Biochemist: The target is an archaeal VapC9 PIN-like domain-containing protein, possibly just one domain of it: MALSAGEPVPDLLIDACGWVAVVDARINIDLEIERTIGPANWILPAQAKEEIERLAKARNDLLLDLLTTRVTVIDSEDGHTDDVLVHLAQRLEAPVLTVDKNLKRRLTAVGCAYLEVVRDRSLRLVD
The starting antibody Fv is: VH: QITLKESGPTLVKPTQTLTLTCTFSGFIRNKSLVVFSWIRQPPGKALEWLASINLKGNKYYNPSLKSRLTVTKDTSKNQVVLTMTNMDPVDTATYYCARGRFLRPEYWGQGTLVTVSS VL: DIQMTQSPSSLSTSVGDRVTITCRASQDIGIGVAWYQQKPGKAPKLLIYDDDVLYSGVASRFSGSGSGTDFTFTISSLQPEDVATYFCQQYYKLPPTFGQGTKLEIK

Predicted complex (target, then binder):
């Protein structure tokens, strides 16, 4: 399924820990994203991409690395991954896939949504 | 704070086109996640989803009715508009506008009864 | 399409009674059932979503449960203000579909 210039779908920001949780839980990520927010553009900050690549190499886990072929990578901001994710979430008005309690708290404090893992195998949108 | 109100004709003749307007108010955060839906309820029957649209313009239609439905928006006027062609007496129903997340309404209008008869 | 079959169609019980309303899906559902209340002449109100999560601001006497094909909505102790029609909805797969409703009255 290819995106066109006139295809108005929401953005989804991906935190490295969120992706790892999805892979480890064997979540059907395509179904769960579509069920919760509909078709979406997957966006990965460069800092999170680097973290995922490091973990994939360390674990010898090709499934973790597969994300990098499915996302648009944003490499426009410096800083700690959590700070970048909060700033991008505000600017893009986009939810963040994450399991990090501190990041969830920060997102809620600035009025941004997130996707979290529930029932070990599903996602839920919190906004 | 968040409100929706349906407006349009209450009586339509068979074969005519129905146009309903939903006027909404209230704060909208994360515009791409907010979905407006048209849902109807014939007397004594279950609610039936008709169409949805998000504020970025992505549209979804009930496949059984798709050839008859058009949903559009005008965000400068805070409006979502449903057009349904070739009305028939079986289309007599209360028509609702609703707002929520992807296909899960949270806020509903009071609805407007549309009667289709000669 | 997933059909939602709701029962009973109407129910009359006393204040303080436990009320149970069910919806059965025509095929297995993951997460994606909601329950609504609609009082006469009023807009529907979301009570429960994601099968068993209480919507913000909704009284704790309302609850949901179930999985797969069988879903249950419960009022633990019926109050006079609970006179309404209640209906379920699935949003697990397109198109979203609704139960036909249960009219709840107090004897």
What is the site like?

Structural biologist: It spans a helix end, strands and loops, mixing nonpolar residues such as Pro10, Ile37 and Leu125 with charged ones such as Arg35, Arg119 and Asp127. All structures and binding effects here are predicted, not measured. H: and L: mark the antibody's heavy and light chains, each numbered sequentially; unprefixed residues are the target's.

Biochemist: How does the first round, H:K56Y+H:F102Y, fare?

Structural biologist: It is predicted to be advantageous and is carried forward. In CDR-H2, H:Lys56 only grazes Pro8, whereas H:Tyr56 lies against Pro8, Val9 and Pro10. In CDR-H3, H:Tyr102 keeps phenylalanine's contacts with Ile37 and Gly38 and adds Glu34 and Arg35. Broader packing may help, though neither replacement can take sole credit.

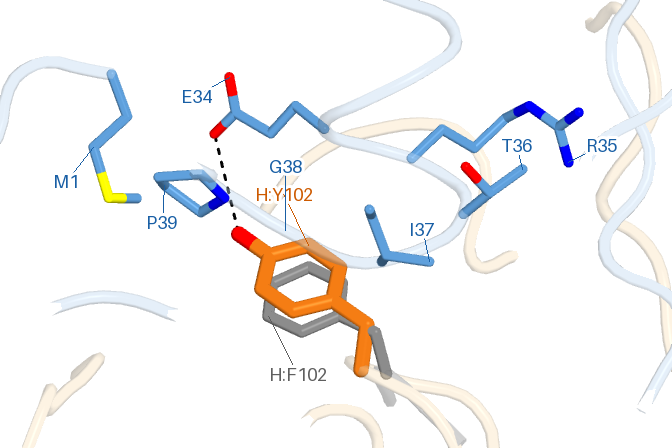
H:F102Y beside Glu34, Arg35, Ile37 and Gly38, with the old side chain gray, the new orange and target residues blue. Each close-up shows one of several predicted models, with close polar atoms joined by dashes; only those that persist from model to model count as bonds in the text.

Biochemist: What about H:N58G in CDR-H2?

Structural biologist: This is also predicted to be advantageous, and is kept. Asparagine skims Glu7 through Pro10, glycine only Pro8, but H:Asn54 gains a hydrogen bond to Pro8's backbone. The loop may settle better against the target.

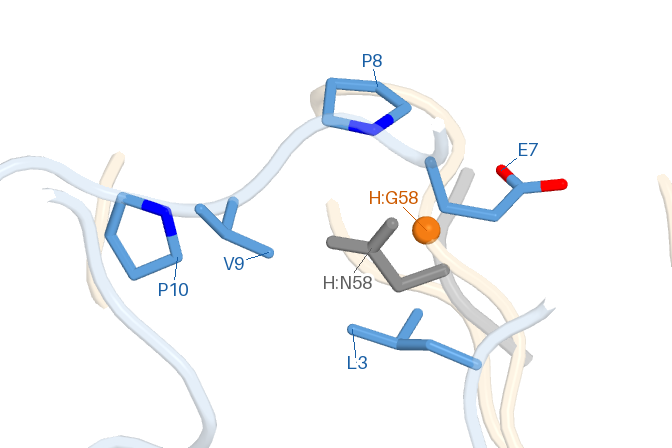
H:N58G beside Glu7 through Pro10.

Biochemist: And H:Y56K+L:D51A?

Structural biologist: Predicted to be advantageous, the pair gives the best design so far. The restored H:Lys56 trades tyrosine's Pro10 contact for packing and a backbone hydrogen bond at Val9. In CDR-L2, alanine gives up a salt bridge to Arg119. Elsewhere, L:Asp50 pairs with Arg35 and H:Tyr102 hydrogen-bonds to Glu34, while CDR-H1 loses some contacts. The two replacements' effects cannot be separated.

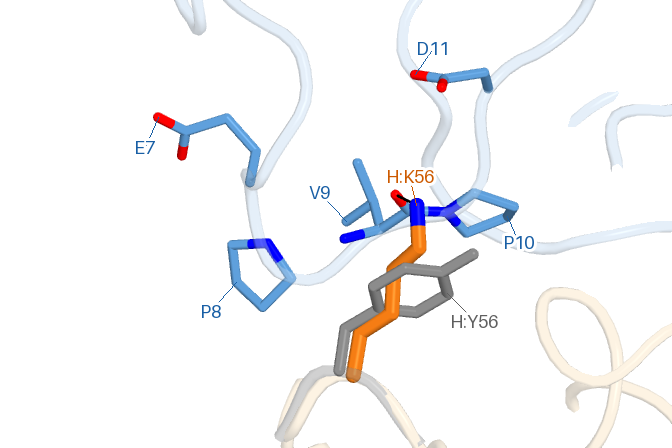
H:Y56K beside Pro8, Val9 and Pro10.

Biochemist: What does H:G57I do?

Structural biologist: It is predicted to be damaging, so glycine stays. Isoleucine covers Pro8 through Pro10 where glycine merely brushes Pro8, but H:Asn54 and H:Lys56 lose their hydrogen bonds to the target's backbone. The branched side chain probably displaces the loop.

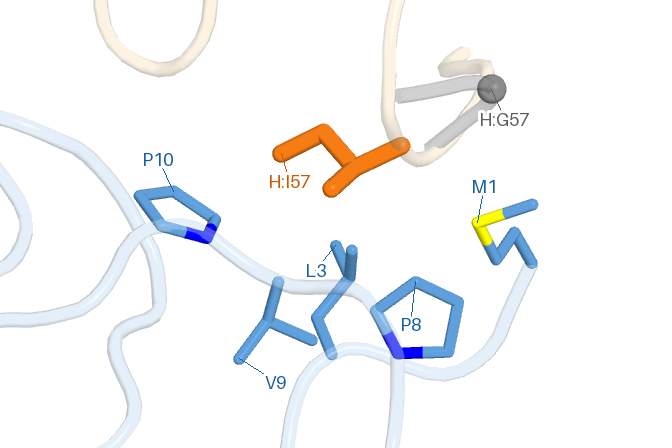
H:G57I beside Pro8, Val9 and Pro10.

Biochemist: How about H:R29Y+H:Y60L?

Structural biologist: The predicted effect is neutral, and neither is kept. Position H:29 in CDR-H1 loses Gly111, while H:60 in CDR-H2 exchanges Pro39 for Leu3, perhaps offsetting the losses.

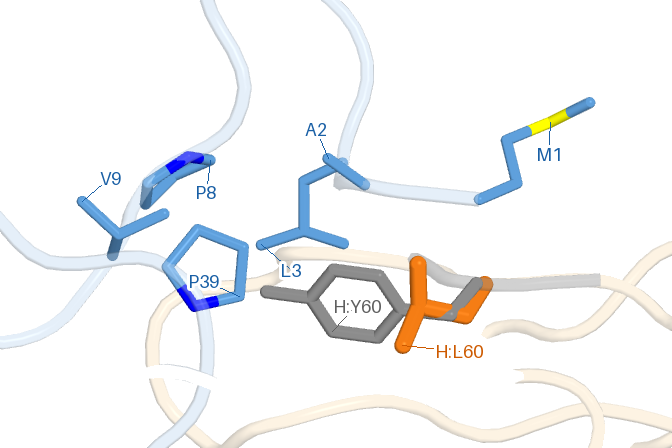
H:Y60L with Leu3 and Pro39.

Biochemist: What happens with H:N54D+H:G58E?

Structural biologist: This round is predicted to be severely damaging and is discarded. Neither acid holds a contact, and the hydrogen bonds to the Pro8 and Val9 backbone disappear. Aspartate lacks asparagine's hydrogen-bond donor, and two added negative charges may be repelled by Glu7 and Asp11. Either replacement, or both, could be responsible.

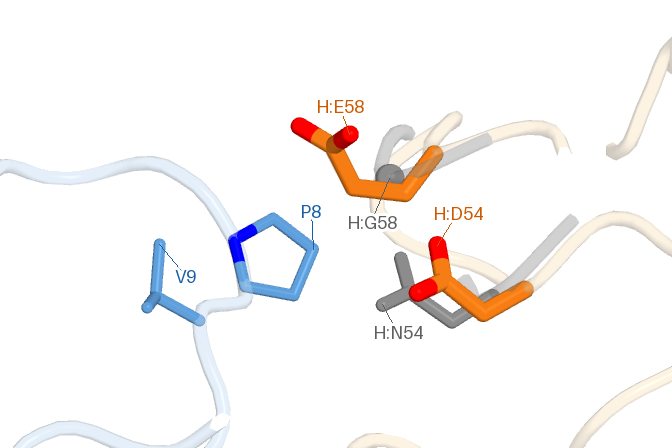
H:N54D+H:G58E with Pro8 and Val9.

Biochemist: And H:N54R alone?

Structural biologist: It is predicted to be tolerated, without gain, so asparagine remains. The same two hydrogen bonds go, but arginine rests on Pro10 and bonds to Ile37's backbone, while H:Lys56 pairs with Glu93. These contacts plausibly compensate.

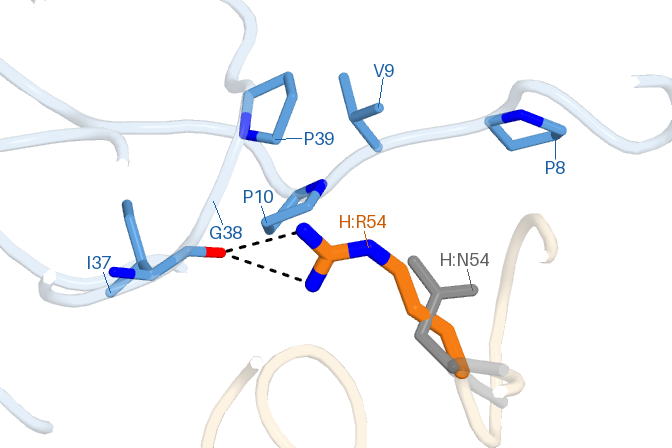
H:N54R with Pro8, Pro10 and Ile37.

Biochemist: What comes of H:R29I+H:N54I?

Structural biologist: The combination is predicted to be damaging and is dropped. Neither isoleucine engages the target, so the Gly111 contact and Pro8 hydrogen bond vanish. H:Lys56 again leaves Pro8 and Val9 for Glu93, now with nothing from H:54 in return, which may explain the cost.

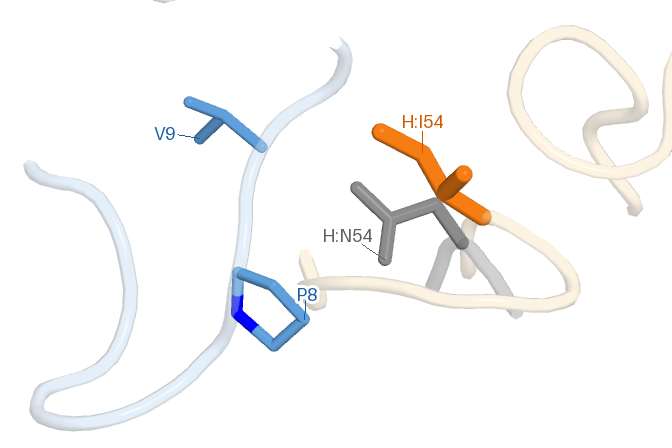
H:N54I with Pro8 and Val9.

Biochemist: How does H:S32L+H:G58M compare?

Structural biologist: Predicted binding is about level, and neither is adopted. In CDR-H1, leucine swaps serine's hydrogen bond to Glu93's backbone for packing against that residue. Methionine reaches Pro8 and Val9, so H:58 can accommodate more than glycine, at least in this pairing.

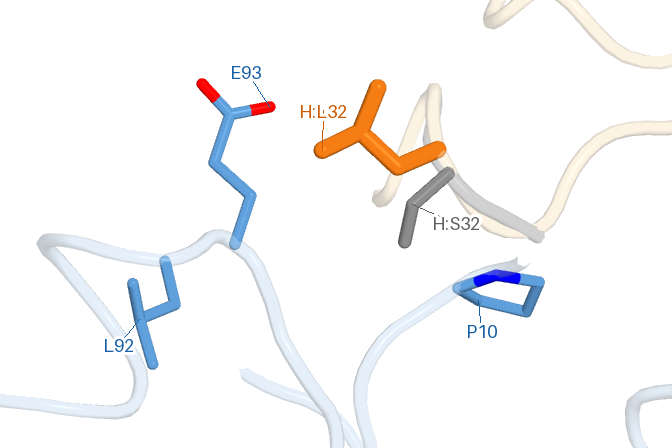
H:S32L beside Leu92 and Glu93.

Biochemist: And H:K56L?

Structural biologist: Leucine is predicted to be tolerated, but lysine stays. The Val9 hydrogen bond goes and packing shifts from Pro8 and Val9 to Val9 and Pro10. New hydrogen bonds, from H:Lys59's backbone to Glu7 and from H:Arg29 to Asp127's backbone, may balance that.

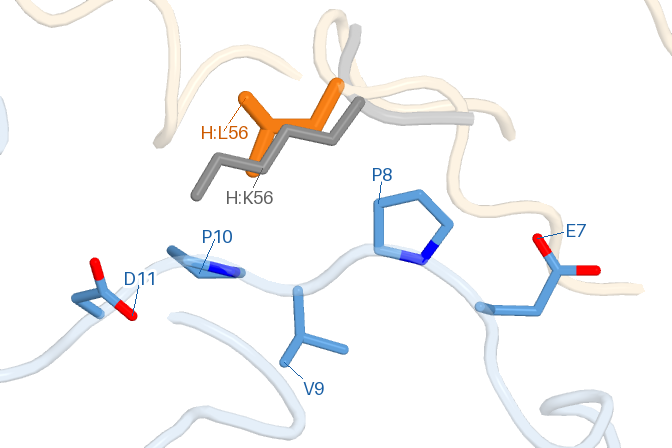
H:K56L beside Pro8, Val9 and Pro10.

Biochemist: What about H:K31Q in CDR-H1?

Structural biologist: No real change is predicted, and it is set aside. Both side chains only brush Glu93, so the charge seems to matter little.

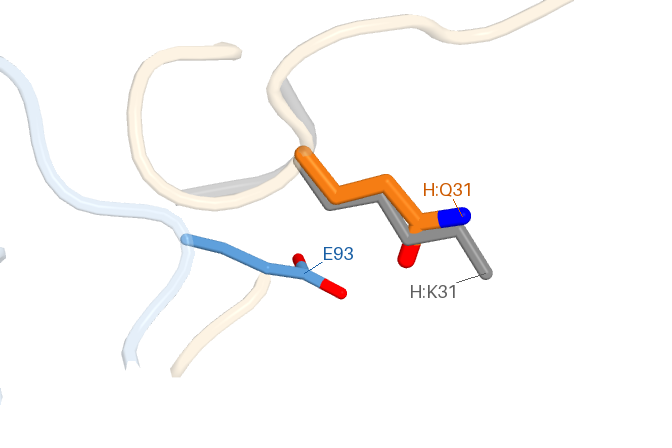
H:K31Q beside Glu93.

Biochemist: And L:K93R in CDR-L3?

Structural biologist: That is predicted to be neutral and is not retained. Neither residue has a lasting target contact, and gains elsewhere, including a salt bridge between H:Lys56 and Asp11, bring no evident benefit.

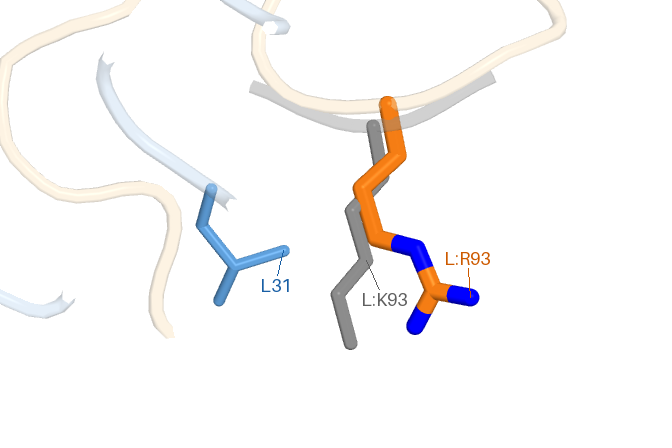
L:K93R with the target's Leu31.

Biochemist: How does H:S32R fare?

Structural biologist: It is predicted to be tolerated, leaving the best design so far unchanged. Arginine replaces the hydrogen bond to Glu93's backbone with packing and a salt bridge to its side chain, apparently an even trade.

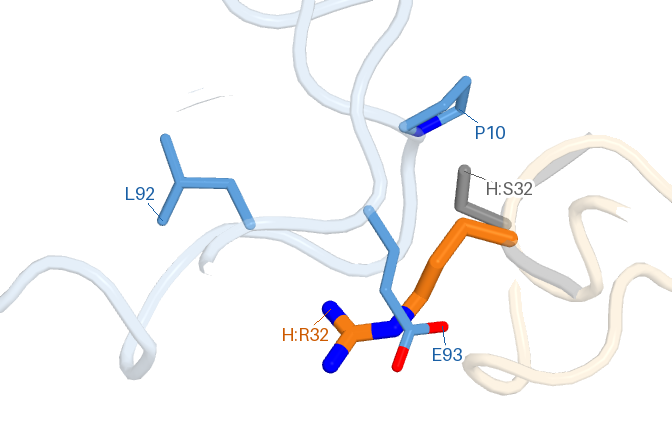
H:S32R beside Leu92 and Glu93.

Biochemist: What does L:D52G+L:Y91N do?

Structural biologist: The pair is predicted to be tolerated, though it is not kept. Glycine forfeits CDR-L2 salt bridges to Arg119 and Arg124, asparagine in CDR-L3 loses most of tyrosine's contact with Arg35, and H:Tyr102's bond to Glu34 breaks. Despite a few heavy-chain gains, the contacts don't explain why this costs so little.

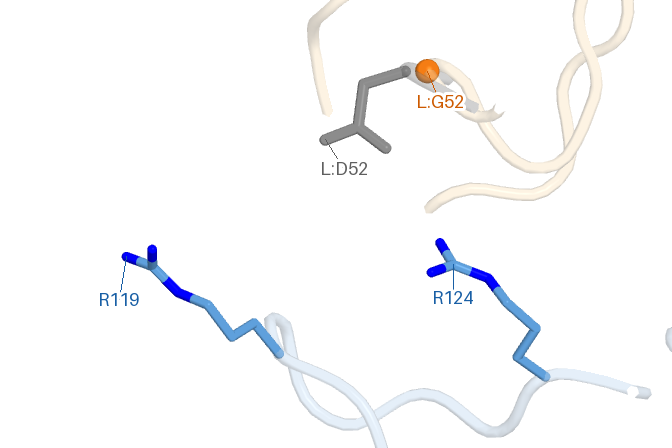
L:D52G with Arg119 and Arg124.

Biochemist: And H:R29H+H:N54S?

Structural biologist: The prediction is neutral, so neither goes forward. Histidine keeps arginine's contact with Gly111. Serine loses the Pro8 hydrogen bond but stays nearby, suggesting that this bond is dispensable while H:Lys56 still holds Val9.

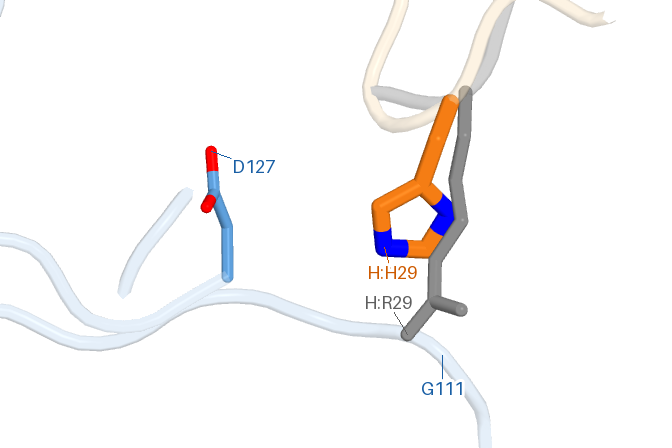
H:R29H with Gly111 and Asp127.

Biochemist: What about H:G57D+H:G58R?

Structural biologist: Together they are predicted to be tolerated, and the glycines stay. Each glycine only grazes Pro8. Aspartate finds no partner, while arginine pairs with Glu7 and lies along Pro8 and Val9, so opposing effects could be cancelling.

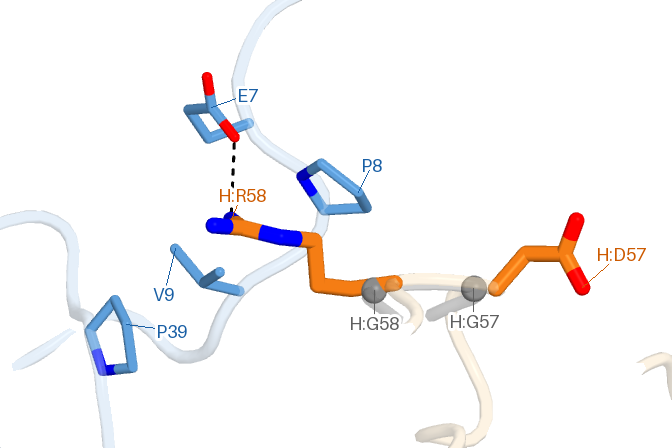
H:G57D+H:G58R with Glu7, Pro8 and Val9.

Biochemist: Which design is best overall?

Structural biologist: The one from round three, which differs from the start by H:N58G+H:F102Y+L:D51A. It is predicted to bind far better than the start, with a confidently modelled interface: VH: QITLKESGPTLVKPTQTLTLTCTFSGFIRNKSLVVFSWIRQPPGKALEWLASINLKGGKYYNPSLKSRLTVTKDTSKNQVVLTMTNMDPVDTATYYCARGRYLRPEYWGQGTLVTVSS VL: DIQMTQSPSSLSTSVGDRVTITCRASQDIGIGVAWYQQKPGKAPKLLIYDADVLYSGVASRFSGSGSGTDFTFTISSLQPEDVATYFCQQYYKLPPTFGQGTKLEIK

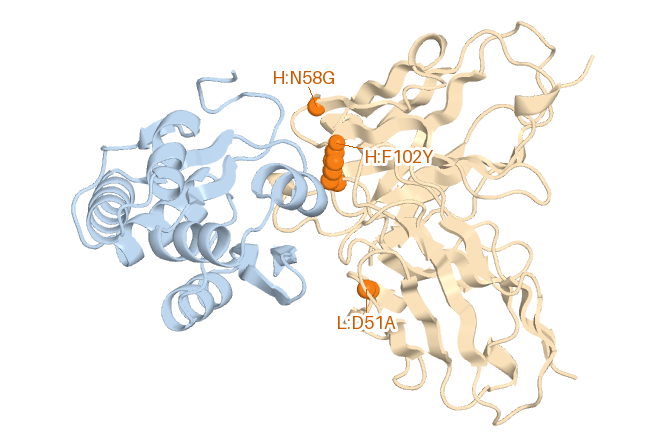
The final complex, with the target pale blue, the binder pale orange and side chains that differ from the start as orange spheres.

Biochemist: So what does this target want from a binder?

Structural biologist: The predictions favor a nonpolar center with charged partners around it. H:Leu33 sits among Pro10, Ile37, Pro95 and Leu125, and H:Arg101 pairs with Asp127, although neither is varied here. H:Tyr102 offers a ring for Ile37 through Pro39 and a hydroxyl for Glu34. Acidic L:Asp50 and L:Asp52 meet Arg35, Arg119 and Arg124, but paired replacements suggest that the acids at L:51 and L:52 are not essential.

Along Pro8 and Val9, they favor a CDR-H2 that can hydrogen-bond to the target's backbone, with donors at H:54 and H:56 and glycines at H:57 and H:58. Several alternatives are tolerated there, as they are at H:31 and H:32. They argue against isoleucine at H:57, isoleucines together at H:29 and H:54, and above all acids together at H:54 and H:58.